# Fitting a minibinder to VgrG

A tryptophan sits among the helices of this site on VgrG, a protein secreted by the type VI secretion system of Enterobacterales. Its broad ring offers both a nonpolar surface and a hydrogen bond donor to our 65-residue minibinder. All structures and outcomes here are computed, and none has been checked by experiment.

Target: MGITLDTWRAFAPQDLGIEATSATLKSMTKSQAETIYYNHYWNPKGFCKLESTKIALMIYDWTITSGLAIKQIRKCLHNEYDSKLSVSNKMDDNMIHCINNIDVQELLLNRIAEIRNEYYRSLTVTNGKPNAQVKFLKGWLNRVDDCLQVVL

Starting binder: MPRTLAERLDALPPERRAELAVAFVEWAMAGGTEPPSRYFESDEDFLLGALHPFRAALRRDRERR

Computed backbone of the complex, before any changes:
């Protein structure tokens, strides 16, 4: 399905300086897509404000695969790092400032990876017994490791 | 040692990398709530597609500084 013509009309002239037609939407290039992503996903979501690029990748990757990623991270920051963050599923400026101010960013990265793994393991158990999702667990854990090992 | 996400993305032909990046941006801008399978043939393609615009955004931020 992709970007609707209405969305294209809102973004393409402003961001790309081109007419917003069905033809220009169909012919969107990689470079045009990158610009739209930057202006309408990267910046508004606040990833540009995170000082650690590894933490930014870990959070980003978790958010595209899980709707509860931000809530889980905020809980960790509240419970384990004594933040004053409320329960929310939004990565707002308060959350970003909290993350940037935690000493030893590499330890925080590893802790976020650990809570992401714990989250996945929790999905594989119902009433103390393994459920059908166990078959996906290895792949989920490998993904977290991929994010830790990527060179940006 | 298994290849990292970045290595797997960089191993693709340039045209294929471009296709995945455009597909990911289309998925994201449509709301990011539809199943990725409507846009990608596999979970691997989706995850590789997600990495490309992320790296491009990082590069753009460094150029603005």
């Amino acid at each position: 399905m992709g970007i609707t013509l209405d969305t294209w009309r809102a973004f393409a002239p402003q961001d790309l300086g081109i007419e917003a037609t069905s033809a220009t939407l169909k012919s969107m290039t990689k470079s045009q897509a990158e610009t739209i992503y930057y202006n309408h996903y990267w910046n508004p979501k606040g990833f540009c404000k995170l000082e650690s690029t590894k933490i930014a990748l870990m959070i980003y990757d978790w958010t595209i695969t899980s709707g509860l990623a931000i809530k889980q991270i905020r809980k960790c920051l509240h419970n384990e790092y004594d933040s004053k963050l409320s329960v929310s599923n939004k990565m707002d400026d308060n959350m970003i400032h909290c993350i940037n101010n935690i000493d030893v960013q590499e330890l925080l990265l590893n802790r976020i990876a650990e809570i992401r793994n714990e989250y996945y393991r929790s999905l594989t158990v119902t009433n103390g017994k393994p459920n059908a999702q166990v078959k996906f667990l290895k792949g989920w854990l490998n993904r977290v490791d991929d994010c830790l090992q990527v060179v940006l | 040692m298994p290849r990292t996400l970045a290595e797997r993305l960089d191993a693709l032909p340039p045209e294929r990398r471009a296709e995945l990046a455009v597909a990911f941006v289309e998925w994201a801008m449509a709301g990011g709530t539809e199943p990725p399978s409507r846009y990608f043939e596999s979970d691997e393609d989706f995850l590789l597609g997600a990495l490309h615009p992320f790296r491009a955004a990082l590069r753009r931020d460094r150029e603005r500084r």

That tryptophan is the target's W42. The binder approaches with its second and third helices, placing F54, A57 and L58 against the ring. Each design is compared with the reference, the best so far, beginning with the starting binder. Mutations always refer to the binder.

## E26K/P53V/F54K

Predicted affinity decreases sharply with E26K/P53V/F54K, and no reliable complex emerges. In the reference, F54 on helix 3 nestles among the target's W42, A56, L57, Y60 and L152. Burying a charged lysine there is probably costly, though the other mutations may contribute.

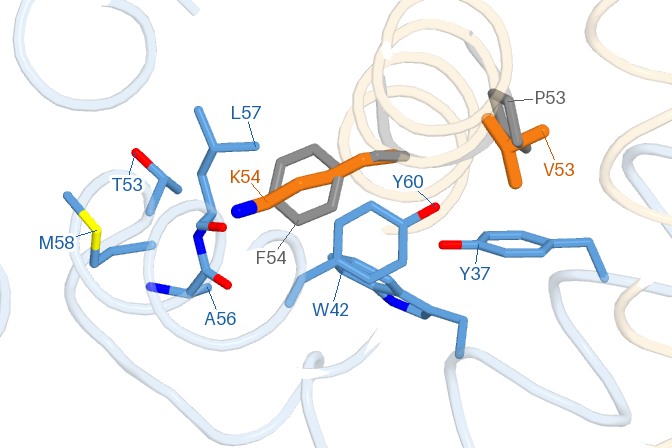
F54K and P53V laid onto the reference pose near target Y37, W42 and Y60, with old side chains gray, new ones orange and target residues blue. Each close-up shows one of several predicted models, with close polar atoms joined by dashes; the description keeps to bonds found in a majority of the models.

## L47F/F54M/A56L

L47F/F54M/A56L brings a large predicted loss. F47 adds contact with target T65, and L56 stays against target E34. M54, however, no longer reaches the target's A56 or L152, suggesting that a slender methionine fills the pocket less well than a ring.

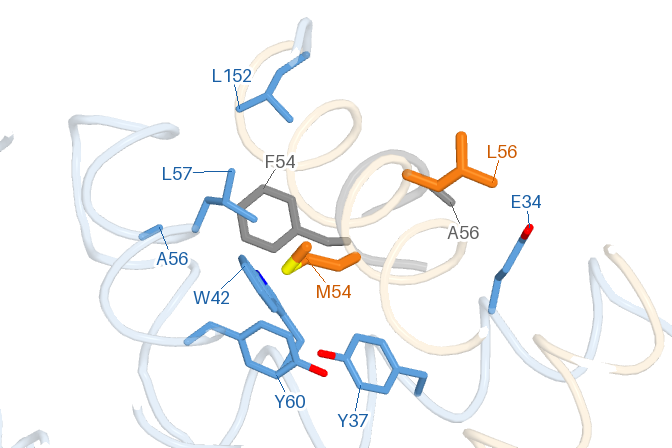
F54M and A56L beside target E34, W42, Y60 and L152.

## A18R/F24Y/P53R

The modelled interaction gets much weaker with A18R/F24Y/P53R, leaving the binder's placement uncertain. Position 18 on helix 2 faces target K30, which could repel an arginine. The other mutations bring polar groups to spots where F24 and P53 rest against target Y37.

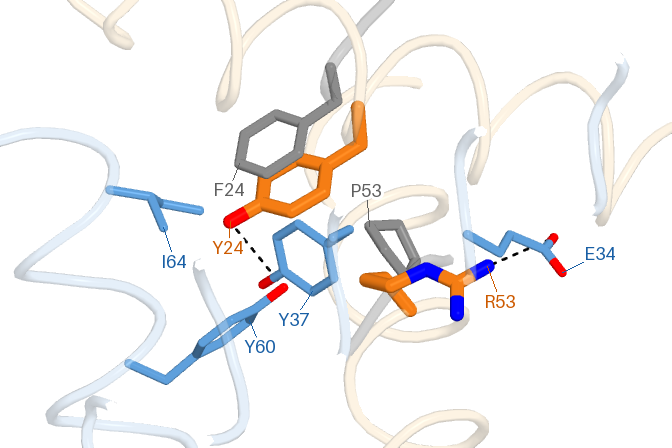
F24Y and P53R with target E34, Y37, Y60 and I64.

## V22A/F54Y/R60Y

V22A/F54Y/R60Y is expected to hurt badly, and the complex cannot be modelled with confidence. V22 only grazes the target, but R60 donates a hydrogen bond to target T35. Tyrosine might disrupt that bond, while at 54 it brings a hydroxyl into largely nonpolar surroundings.

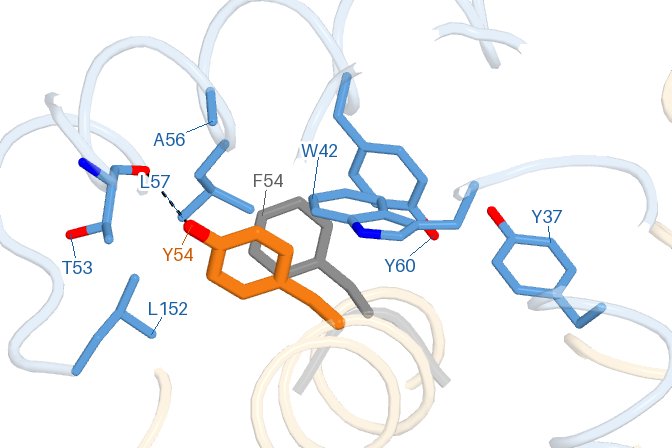
F54Y among target W42, L57, Y60 and L152.

## E26R/P53M/A57P

A steep predicted loss follows E26R/P53M/A57P, with no dependable pose. The binder's A57 lies within helix 3, against target Y37, Y38 and W42. Proline lacks the backbone NH that a helix uses for hydrogen bonding, making it a plausible but unproven culprit.

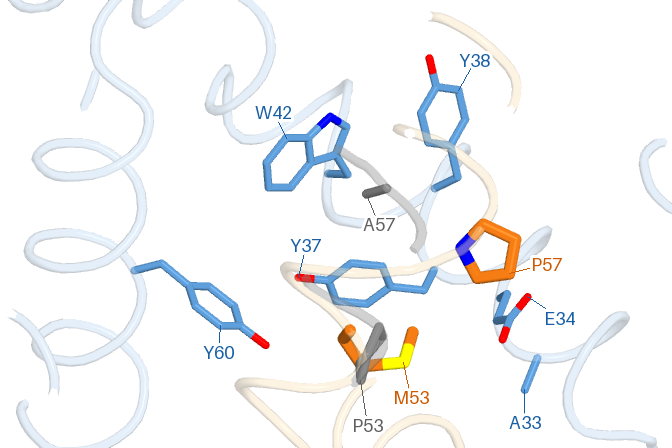
A57P and P53M superimposed on the reference pose, near target Y37, Y38 and W42.

## A50W/F54M

A50W/F54M is expected to reduce affinity greatly. The bulky W50 reaches the target's L57, D61 and C147, but the backbone hydrogen bond from this position to target Y60 disappears. M54 and F24 both lose touch with Y60, and the binder's R8 loses its salt bridge to target D146. The new contacts apparently cannot repay those losses.

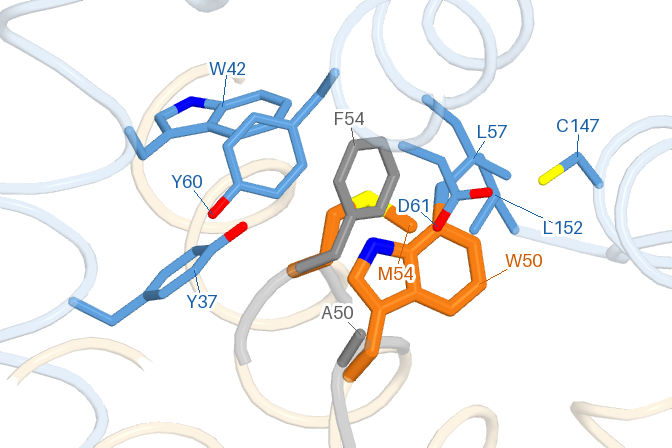
F54M and A50W around target W42, L57, Y60 and D61.

## A18E/L47R

Predicted affinity increases with A18E/L47R. On helix 2, E18 keeps alanine's contact with target K30 and adds a hydrogen bond to its backbone. On helix 3, R47 lies against target R143, as leucine did, and also forms a salt bridge with target D146.

The new polar links seem to outweigh having two arginines close together, though neither mutation is tested alone. Both carry forward in the new reference.

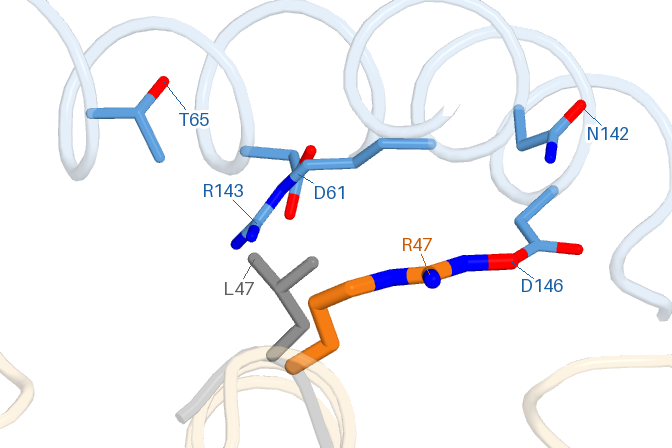
L47R next to target R143 and D146.

## D43E/F54V

With D43E/F54V, the modelled interaction weakens markedly. The reference's D43 forms a salt bridge with target R143, whereas the longer E43 finds no lasting partner. The small V54 falls short of the target's A56 and L152, and the binder's A50 loses its hold on target Y60.

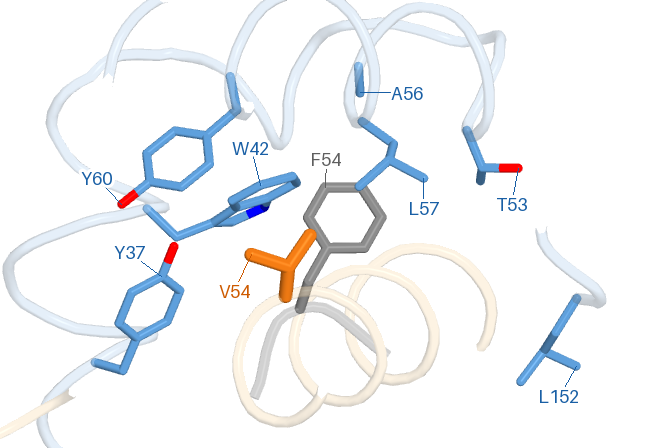
F54V with target W42, A56, Y60 and L152.

## A21V/F54L/A57E

Predicted affinity drops a long way for A21V/F54L/A57E, which has no trustworthy docking position. A21 only brushes target A33. The likelier problems are on helix 3, where leucine removes the ring at 54 and glutamate pushes a charge into alanine's snug aromatic niche.

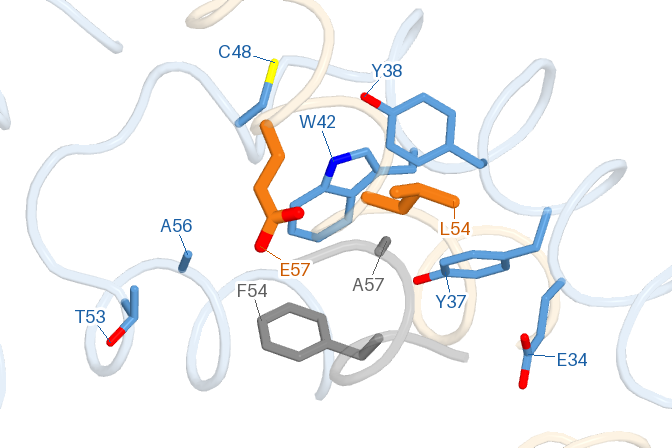
F54L and A57E overlaid on the reference pose, beside target Y37, Y38 and W42.

## A28V/A57R/R62L

A28V/A57R/R62L produces a major predicted loss and no convincing complex. A28 on helix 2 sits against target Y41 with a backbone hydrogen bond, so a branched valine may crowd it. Arginine is probably too large for position 57, while R62 has little contact to lose.

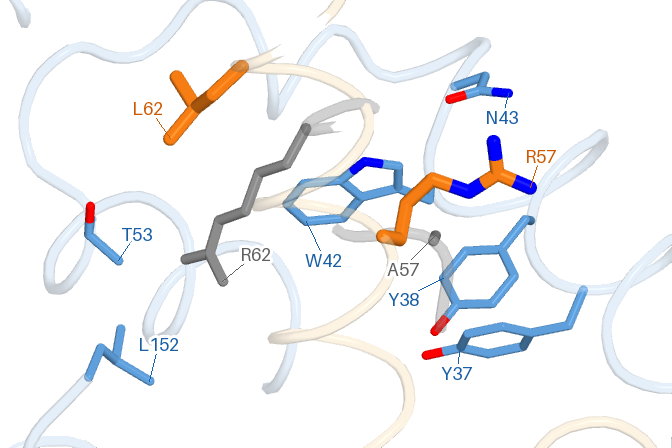
A57R and R62L near target Y38, W42, T53 and L152.

## A30S/L58R

A30S/L58R is expected to hurt considerably, and the binder's position becomes unclear. A30 is at the fringe of the interface, but L58 touches the target's W42, T53 and L152. Putting a charge on that mostly nonpolar patch is the more likely cause.

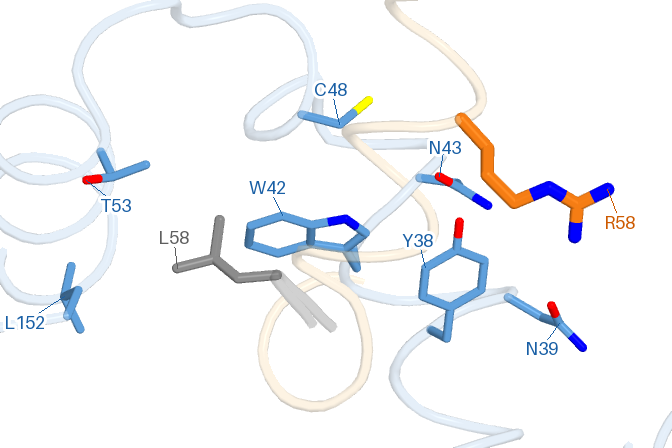
L58R placed on the reference pose, near target W42, T53 and L152.

## M29F/F46Y/R65F

The modelled interaction is far weaker after M29F/F46Y/R65F. On helix 2, M29 touches target T4, T7, W8, I36 and Y41. F29 shifts toward I3, F11, Y37 and H40, giving up the backbone hydrogen bond to T7. Y46 hardly meets target I64, where F46 rested, and the terminal F65 loses arginine's hydrogen bond to the backbone of target C48.

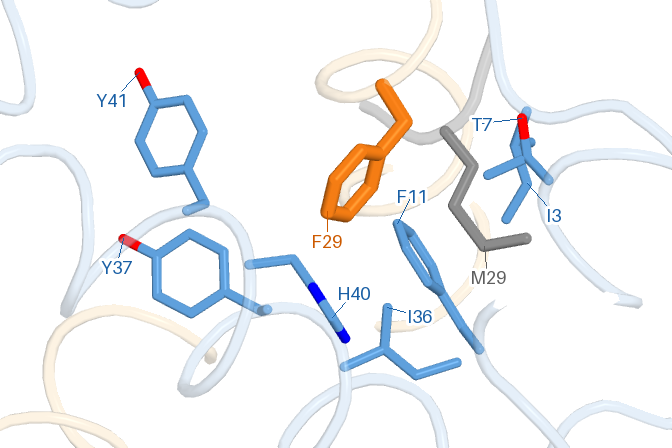
M29F amid target T7, F11, I36 and Y41.

## A6L/F46R

A6L/F46R gives a large predicted loss. L6 on helix 1 gains contact with target V150, but R46 lets go of most of the contact with target I64. The binder's D43 also loses its salt bridge to target R143, perhaps because another positive charge unsettles this corner.

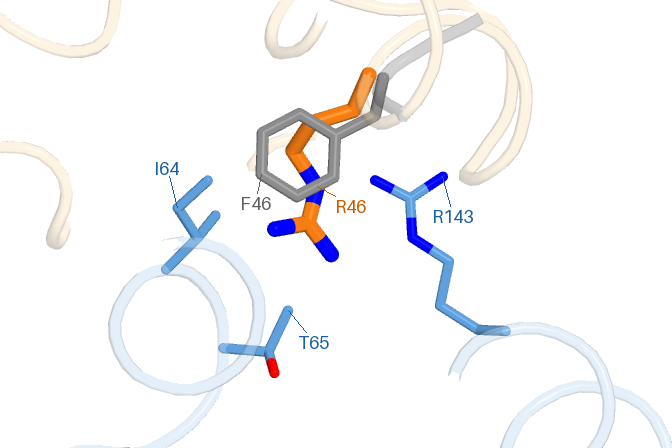
F46R near target I64, T65 and R143.

## A6S/L58F

Predicted affinity falls substantially with A6S/L58F. S6 gains a hydrogen bond to the backbone of target V151, and F58 trades the target's L152 for its A56. Farther away, the binder's M29 loses its bond to target T7. The ring may nudge the binder out of position, but these contacts do not readily explain so large a drop.

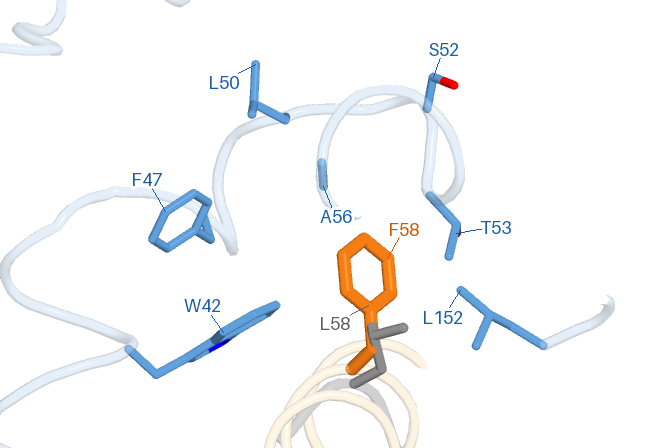
L58F beside target W42, T53, A56 and L152.

## E26T/F54S/L58M

E26T/F54S/L58M is expected to reduce affinity severely, and no credible pose is found. Serine is small and polar, so it would leave much of the F54 pocket empty, just as the neighboring leucine is also replaced.

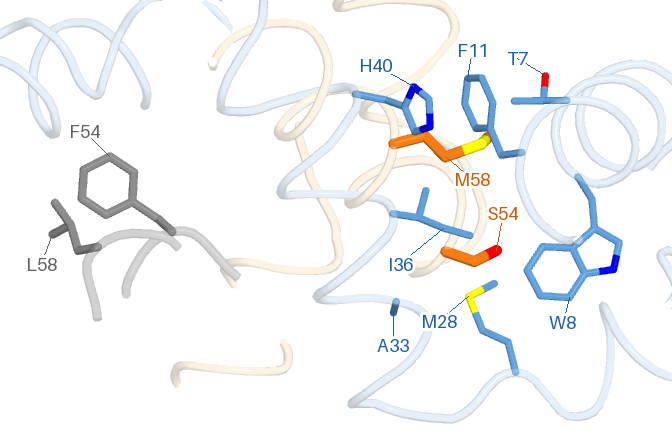
The F54S/L58M variant laid onto the reference pose, with target W8, M28, I36 and H40 drawn.

## E26L/F46H/P53M

The modelled interaction gets stronger with E26L/F46H/P53M. Where E26 only skimmed the target, L26 settles against its nonpolar L25 and M28. H46 exchanges contact with target I64 for a hydrogen bond to target R143. M53 keeps proline's contact with target Y37 and extends to A33 and E34.

Credit belongs to the set, which becomes the reference. P53M also appeared in the large loss alongside E26R and A57P, a reminder that a combination's outcome says little about any one member.

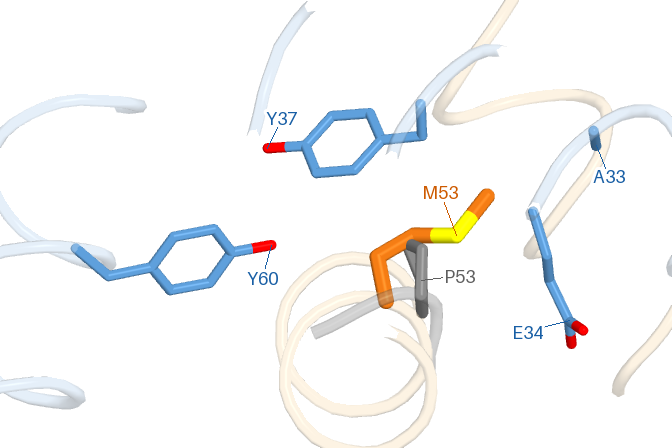
P53M against target A33, E34 and Y37.

## What VgrG wants from a binder

The best design carries A18E/E26L/F46H/L47R/P53M. Its predicted affinity is far above that of the start, and its interface is modelled with confidence.

Final binder: MPRTLAERLDALPPERREELAVAFVLWAMAGGTEPPSRYFESDEDHRLGALHMFRAALRRDRERR

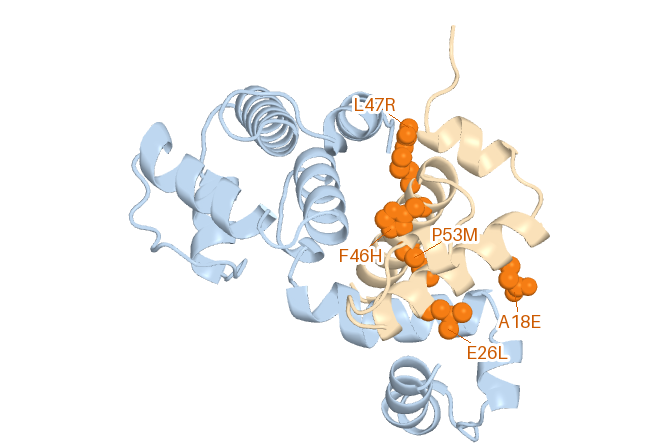
The whole final complex, with the target pale blue, the binder pale orange and side chains that differ from the start as orange spheres.

The predictions favor keeping the binder's core against target W42: phenylalanine at 54, a small alanine at 57 and leucine at 58. Every design that alters these fares much worse, although always with other mutations present. Around the core, they favor nonpolar side chains at binder F24, V25, L26, M29 and M53, covering the target's surface from W8 and M28 to Y37 and I64.

At the edges, the models favor polar groups with a specific partner. The binder's R8 and R47 pair with target D146, D43 and H46 engage target R143, and E18 bonds to the backbone of target K30. The binder's R60, D61 and R64 add hydrogen bonds around target T35, Y38 and W42.

The predictions argue against charge or proline in the core, a smaller or more polar residue at 54, and extra bulk that gains new contacts at the expense of established hydrogen bonds.